# Fitting a minibinder to an EF-hand protein

A leucine flanked by arginines marks this site on a Ca2+-binding EF-hand superfamily protein from Thermonema. Facing it is a helical minibinder of 92 residues.

Target: MLSTFQKQKIKHLFCFYDQDESGFIEAHDIDSIANRFAEEFRWRIGEEQDKKFRALFRQVWRRLVLRFDEDENEKVSLEEFLQAYTQNLSSEEAYQENVFPFIEKLFPILDGDQDNAWTRKEFRRFYRCFGQSNEEADAAFEAMDLNSDDKLQKDEVFTHFRAFHLSNSSEEIGNHFFGKLRP

Starting binder: SREPRRILRELFRDLKRKLERNGISEADIDEFENMFDDLISFFVFDGLDDALFDEIKGEAKDLFAEFESFEELQAGFDDILRQVGRAARRRR

Co-folded model of the target and the binder:
């Protein structure tokens, strides 16, 4: 069962997916997200990072639709989205099988230098995809940089991603993984 | 041990080697692997029975033996996933 705070975090993510504010996630919302990332990360459409990113988000969409779109109209409501995360966060096994692969695949796609770290510039681009400013990105980056090496190492990124999904604490730095979480 | 996971992973490993030999791009193979992982997830987490698993395994093997293009492979496998998704929803 998701806590009230976990539901708030998942609602934040739903609002990011629901690009046209229709109350449903649809296939065109997934395309719009991919276009926004390609613009911010300066990928040409069809280059390797663009193709890998789109494939990753199609997998997210496919899992939502195949499991939770009961009338096969290819629309996913907030309630269905919350139900998916209730199942996916129900155990360590479910998290490791159904959630963790997303960041494992996303991390190298956004790692422009392929040095197993995200730079501040890459993190700013990521944050802008969530409508956040460079100033907001810098604040989050500095808090998330646990060893203060001015990079977000792979293990730091994975730790904060996990905390976004599994932590019930309002004080968790990872709560802002997908942009600043509003009270 | 998880027998459906082992069987399906072995099946995918054989297909992946074939796709690589035929020049299918890494990105396209990765996307297909994601679809295959979705199938595994159904049989691990959605309580589907052995009879359905045997049927779906047979359908996948036939598709993998008979496809004439990567597009046909993807479309046929999407049909398989939709069939399994319907079965999973009916069980709930």

Every structure and outcome here is computed, and none is confirmed by experiment. Residues belong to the binder unless labelled as the target's. Each mutant is made from the running best, and only improvements are carried forward.

## 1. E26M and R86E

Problem: Do E26M and R86E make the binder stick better?

Solution: No, predicted binding is far worse, with no reliable pose. Beforehand, E26 on helix 2 lies near the like-charged target E48, and R86 on helix 4 forms a salt bridge with target E72. Reversing that charge plausibly turns attraction into repulsion, though M26 may contribute.

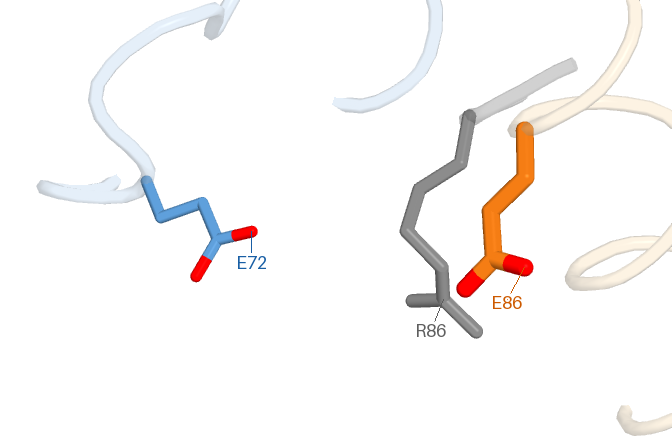
R86E beside target E72, with the old side chain gray, the new one orange and the target blue. In every panel, a dashed line is a polar contact in that particular model; the text goes by what most predictions agree on, which may be fewer bonds.

## 2. R5Y and D38E

Problem: Does the R5Y, D38E mutant bind more tightly than the running best?

Solution: No, it is predicted to bind far less tightly and cannot be placed with confidence. R5 on helix 1 ordinarily pairs with target E93 and E97, while D38 on helix 2 engages target Q59, R62 and R63. Tyrosine's missing charge or glutamate's extra length could be responsible.

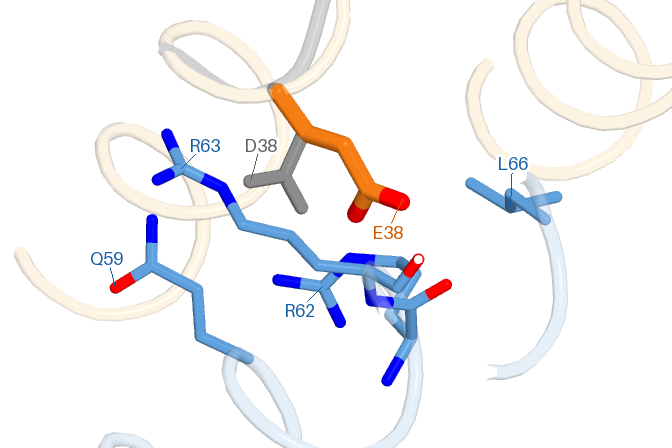
D38E, laid onto the earlier pose, near target Q59, R62, R63 and L66.

## 3. A27M and R86L

Problem: If we make A27M and R86L, do we lose affinity?

Solution: No, predicted affinity is roughly kept. On helix 2, A27 grazes target K51 and K52, whereas M27 rests against target E48 and K51. L86 gives up the bridge to target E72, and R82 loses its bridge to target E74. Either these are dispensable or the new packing compensates.

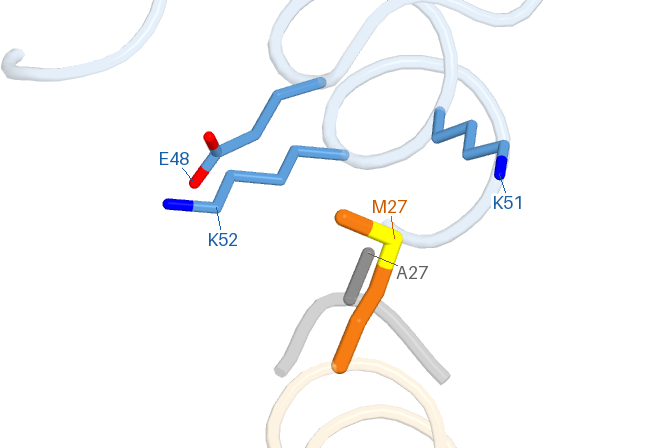
A27M near target E48, K51 and K52.

## 4. F42Y and F45I

Problem: How should we rate F42Y with F45I?

Solution: Harmful, most likely: predicted binding drops and the pose is uncertain. On helix 2, F42 covers target L66 and R67, and F45 lies across target E93, A94, E97 and N98. An added hydroxyl may suit the first patch poorly, or isoleucine may cover too little of the second.

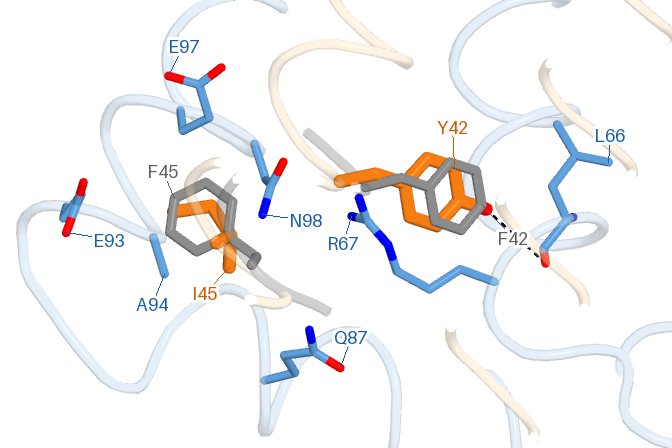
F42Y and F45I with target L66, R67, E93, A94, E97 and N98.

## 5. D78M and R91A

Problem: Does the D78M, R91A mutant gain or lose affinity?

Solution: It gains predicted affinity and becomes the running best. On helix 4, D78 has no lasting contact, but M78 settles against target R62 and L66. Elsewhere, D37 gains a backbone hydrogen bond with target R63, and R82 loses its salt bridge. Position 91 makes no steady contact either way, so methionine's nonpolar packing is the likelier cause.

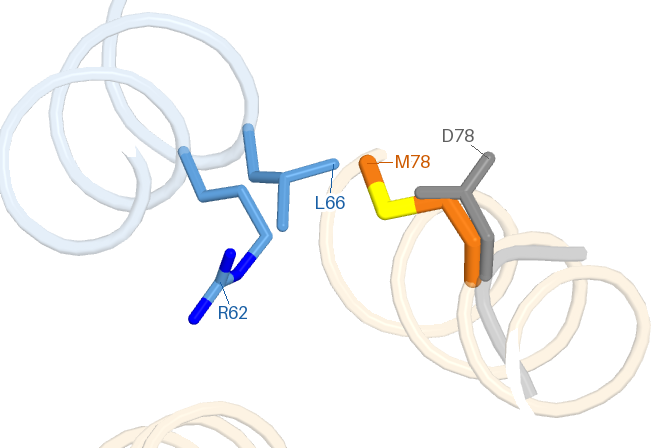
D78M beside target R62 and L66.

## 6. A27K and L81M

Problem: Would you expect A27K and L81M to improve binding?

Solution: No, modelled binding is far worse, and no dependable pose emerges. In the running best, A27 touches target K51, and L81 on helix 4 meets target L66. The new lysine may repel its target neighbour, and methionine may disturb the fit between leucines.

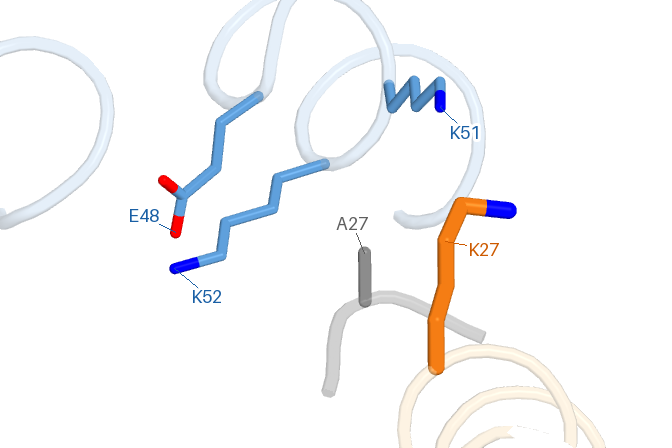
A27K near target E48, K51 and K52.

## 7. D46A and R89K

Problem: Is binding tighter with D46A and R89K?

Solution: No, it is predicted to be weaker. Alanine removes loop residue D46's bridge to target R67. On helix 4, K89 still pairs with target E72, but packs less widely than arginine and shifts its hydrogen bond from the backbone of target L66 to that of target D69. S41 also loses its backbone bond with target R67, suggesting a looser hold around that arginine.

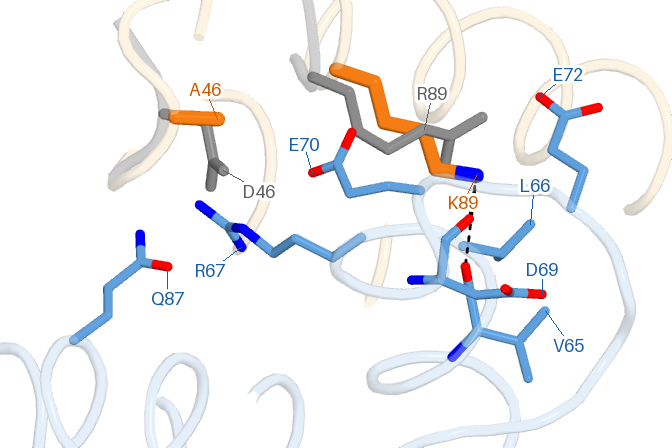
D46A and R89K with target L66, R67, D69, E70 and E72.

## 8. E31K and S41E

Problem: Do E31K and S41E cost us affinity?

Solution: Yes, predicted affinity falls steeply, leaving the pose unresolved. On helix 2, E31 touches target A55 and pairs with target R58, while S41 hydrogen-bonds to target R67 and N98. K31 would face a positive charge, and E41 may crowd a spot that suits serine.

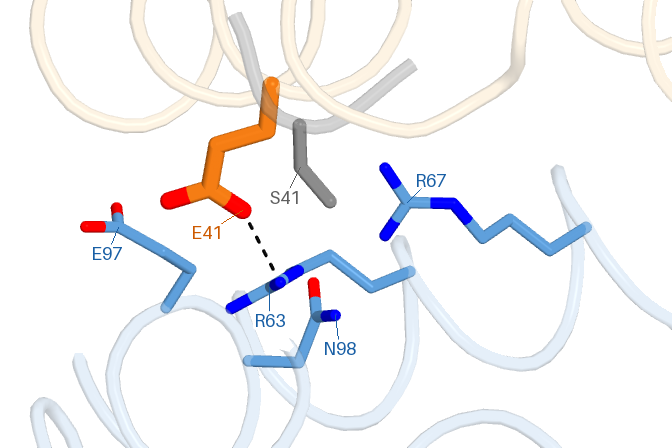
S41E among target R63, R67, E97 and N98.

## 9. S41R and V44K

Problem: What is your verdict on S41R with V44K?

Solution: Harmful, the prediction says. On helix 2, K44 bridges to target E93 and E97, where valine only brushes the former. R41 also pairs with target E97, but abandons serine's bonds to target R67 and approaches the positive target R63. Meanwhile R5 loses target E97 and F45 loses target A94. The new salt bridges apparently fail to repay what is displaced.

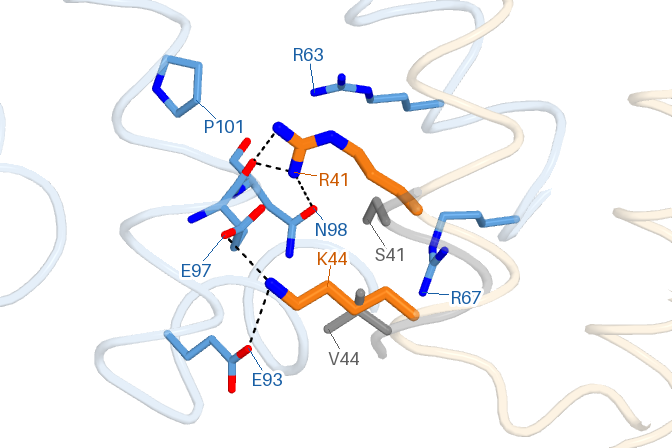
S41R and V44K with target R63, R67, E93, E97 and N98.

## 10. R89L and R92M

Problem: Which way does affinity move with R89L and R92M?

Solution: Predicted affinity goes down. R89 and loop residue R92 hydrogen-bond to the backbone of target L66 and R67 and pair with target E72 and E70, respectively. Their replacements merely skim the surface, probably because nonpolar side chains offer little to carbonyls and carboxylates.

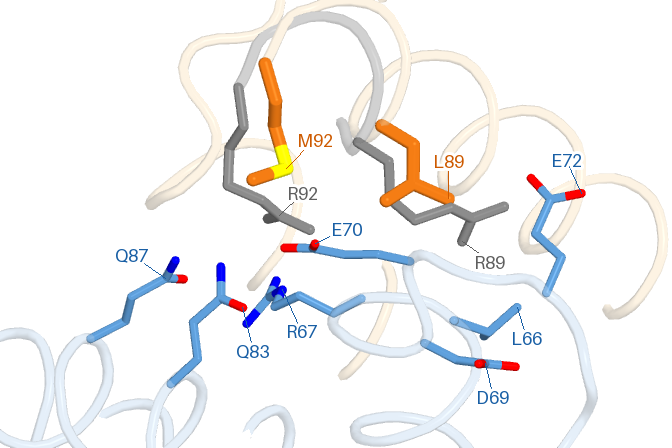
R89L and R92M with target L66, R67, D69, E70, E72 and Q83.

## 11. D38L and R92Y

Problem: Do D38L and R92Y help the binder stick?

Solution: No, they worsen predicted binding. L38 still lies against target Q59, R62 and R63, but without aspartate's hydrogen bond and salt bridges. Y92 leaves target R67 and E70 for target Q83 and Q87. The lost charge pairs seem to outweigh the gains, which include a bridge from E31 to target R62.

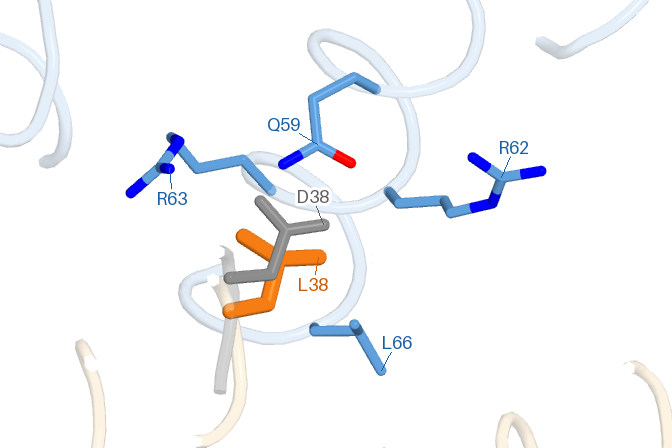
D38L near target Q59, R62, R63 and L66.

## 12. E31R and S41A

Problem: Does the E31R, S41A mutant hold on more tightly?

Solution: No, far less tightly by prediction, with no trustworthy pose. R31 would confront target R58, and alanine lacks the hydroxyl that serine offers target R67 and N98. Both mutants with a positive residue 31 fare very badly, but both also replace S41, so the causes remain entangled.

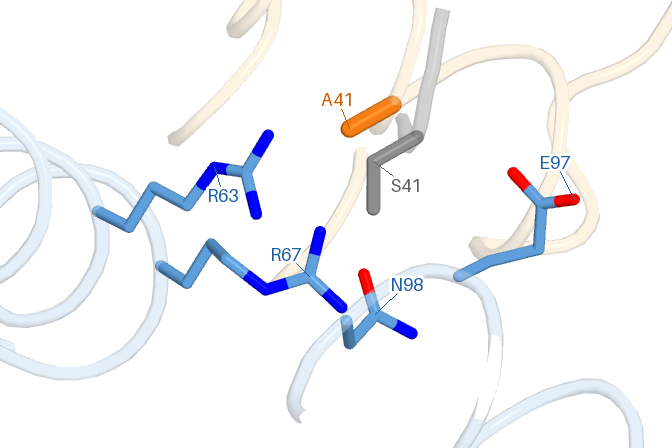
S41A among target R63, R67, E97 and N98.

## 13. D37F and F45L

Problem: If we introduce D37F and F45L, does affinity suffer?

Solution: Yes, computed affinity falls. On helix 2, D37 has a salt bridge with target K105 and a backbone hydrogen bond with target R63, and F37 keeps neither. L45 retains target E93 and E97 but misses target A94. Lost charge and reduced coverage may both matter.

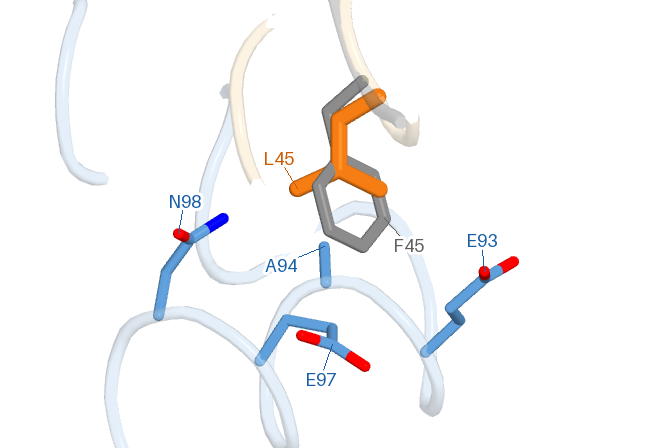
F45L beside target E93, A94, E97 and N98.

## 14. D46S and L81W

Problem: How would you judge D46S with L81W?

Solution: Very harmful, most likely: predicted binding plunges and the placement is uncertain. Serine cannot reproduce D46's salt bridge with target R67, and tryptophan may be too bulky where L81 meets target L66.

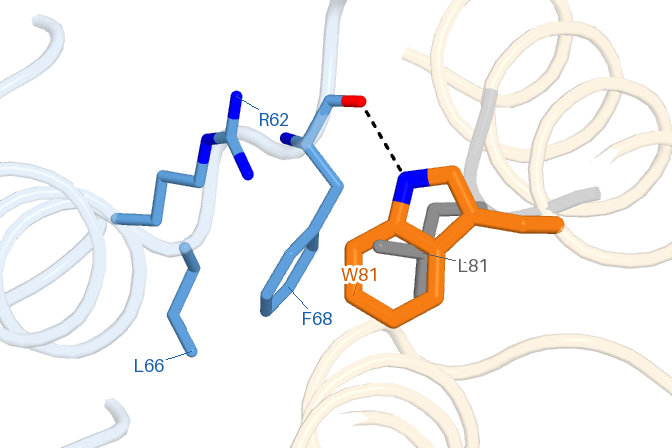
L81W near target R62, L66 and F68.

## 15. R9E and D30F

Problem: Is affinity gained or lost with R9E and D30F?

Solution: A large gain is predicted, making this the running best. On helix 2, D30 hardly reaches target K52, whereas F30 nestles against target K52, A55 and K105. E26 also gains a bridge to target K52. On helix 1, R9E merely ends a faint contact with target E97. The likelier driver is therefore the ring, which can cover alanine and the nonpolar stems of lysines.

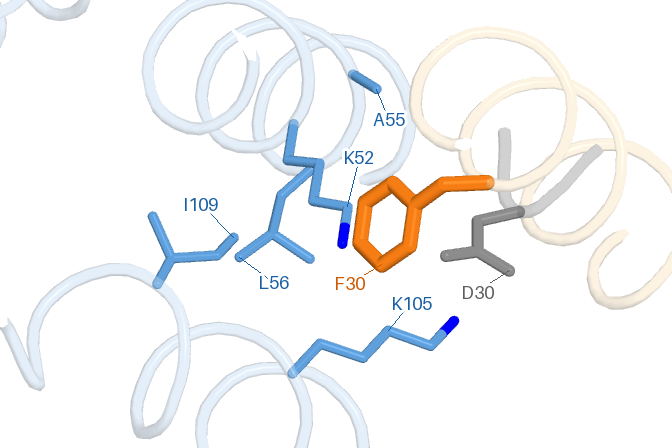
D30F among target K52, A55, L56, K105 and I109.

## 16. P4Y and D54A

Problem: Does the binder stick better with P4Y and D54A?

Solution: No, predicted binding stays roughly level. Neither position 4 on helix 1 nor position 54 on helix 3 engages the target steadily, before or after, which probably explains why.

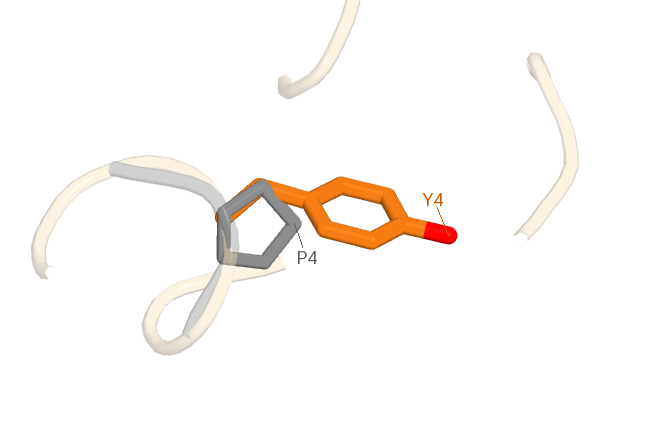
P4Y, with no target residue close enough to draw.

## 17. R5L and M78A

Problem: Do R5L and M78A tighten binding?

Solution: No, predicted binding is far weaker, without a convincing pose. Leucine cannot keep R5's bridge to target E97, and alanine lacks M78's reach toward target R62 and L66. Since the starting design docks without that reach, losing R5 may well contribute.

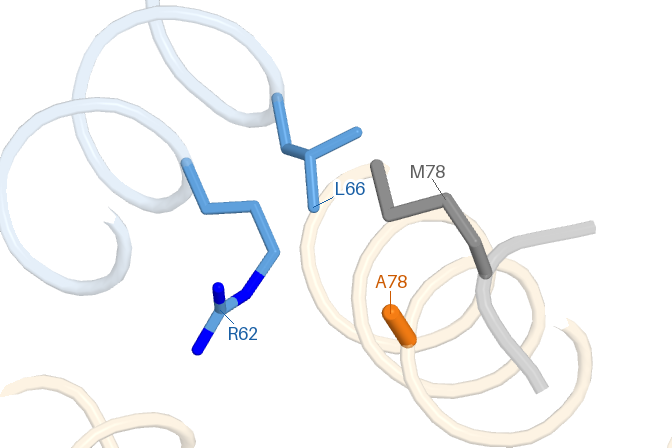
M78A, laid onto the earlier pose, beside target R62 and L66.

## 18. E26D and Q83E

Problem: Do we give up affinity with E26D and Q83E?

Solution: No, predicted affinity is about the same. The shorter D26 loses the bridge to target K52 and remains near target E48, while position 83 on helix 4 has no steady contact either way. That bridge appears to add little.

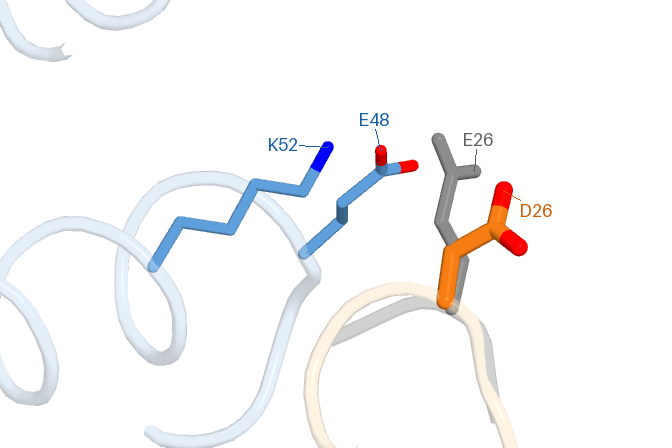
E26D near target E48 and K52.

## The overall best design

The best design carries R9E, D30F, D78M and R91A. It has a confidently modelled interface and is predicted to bind far better than the start.

Final binder: SREPRRILEELFRDLKRKLERNGISEADIFEFENMFDDLISFFVFDGLDDALFDEIKGEAKDLFAEFESFEELQAGFMDILRQVGRAARRAR

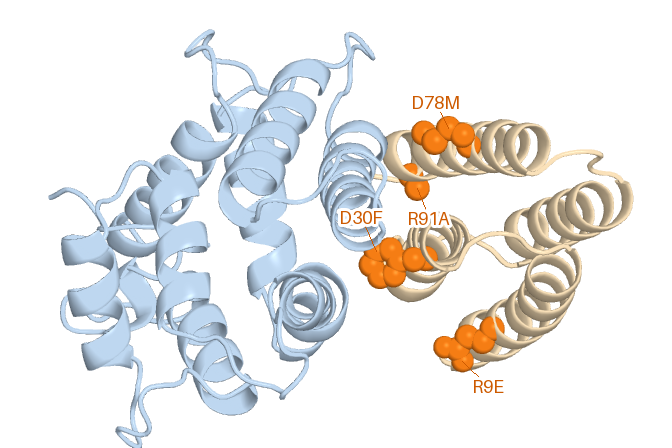
The whole final complex, with the target pale blue, the binder pale orange and side chains that differ from the start as orange spheres.

## What this target wants

Because substitutions come in pairs, each position's role is an inference. The predictions favor nonpolar packing amid the target's charges: an aromatic ring at 30 over target A55, and F42, M78 and L81 around target L66, with F45 across target E93, A94 and E97.

They also favor matched polar partners. Acids at 31, 37, 38 and 46 face target R58, K105, R62, R63 and R67, and a small serine at 41 bonds to target R67 and N98. Arginines at 5, 89 and 92 meet target E97, E72 and E70, the latter two also holding the target's backbone.

They disfavor reversing paired charges, replacing those polar anchors with nonpolar groups, and reshaping side chains that already fit. Both predicted gains involve an aspartate with little contact becoming a hydrophobic residue that reaches the target, while the central salt bridges stay intact.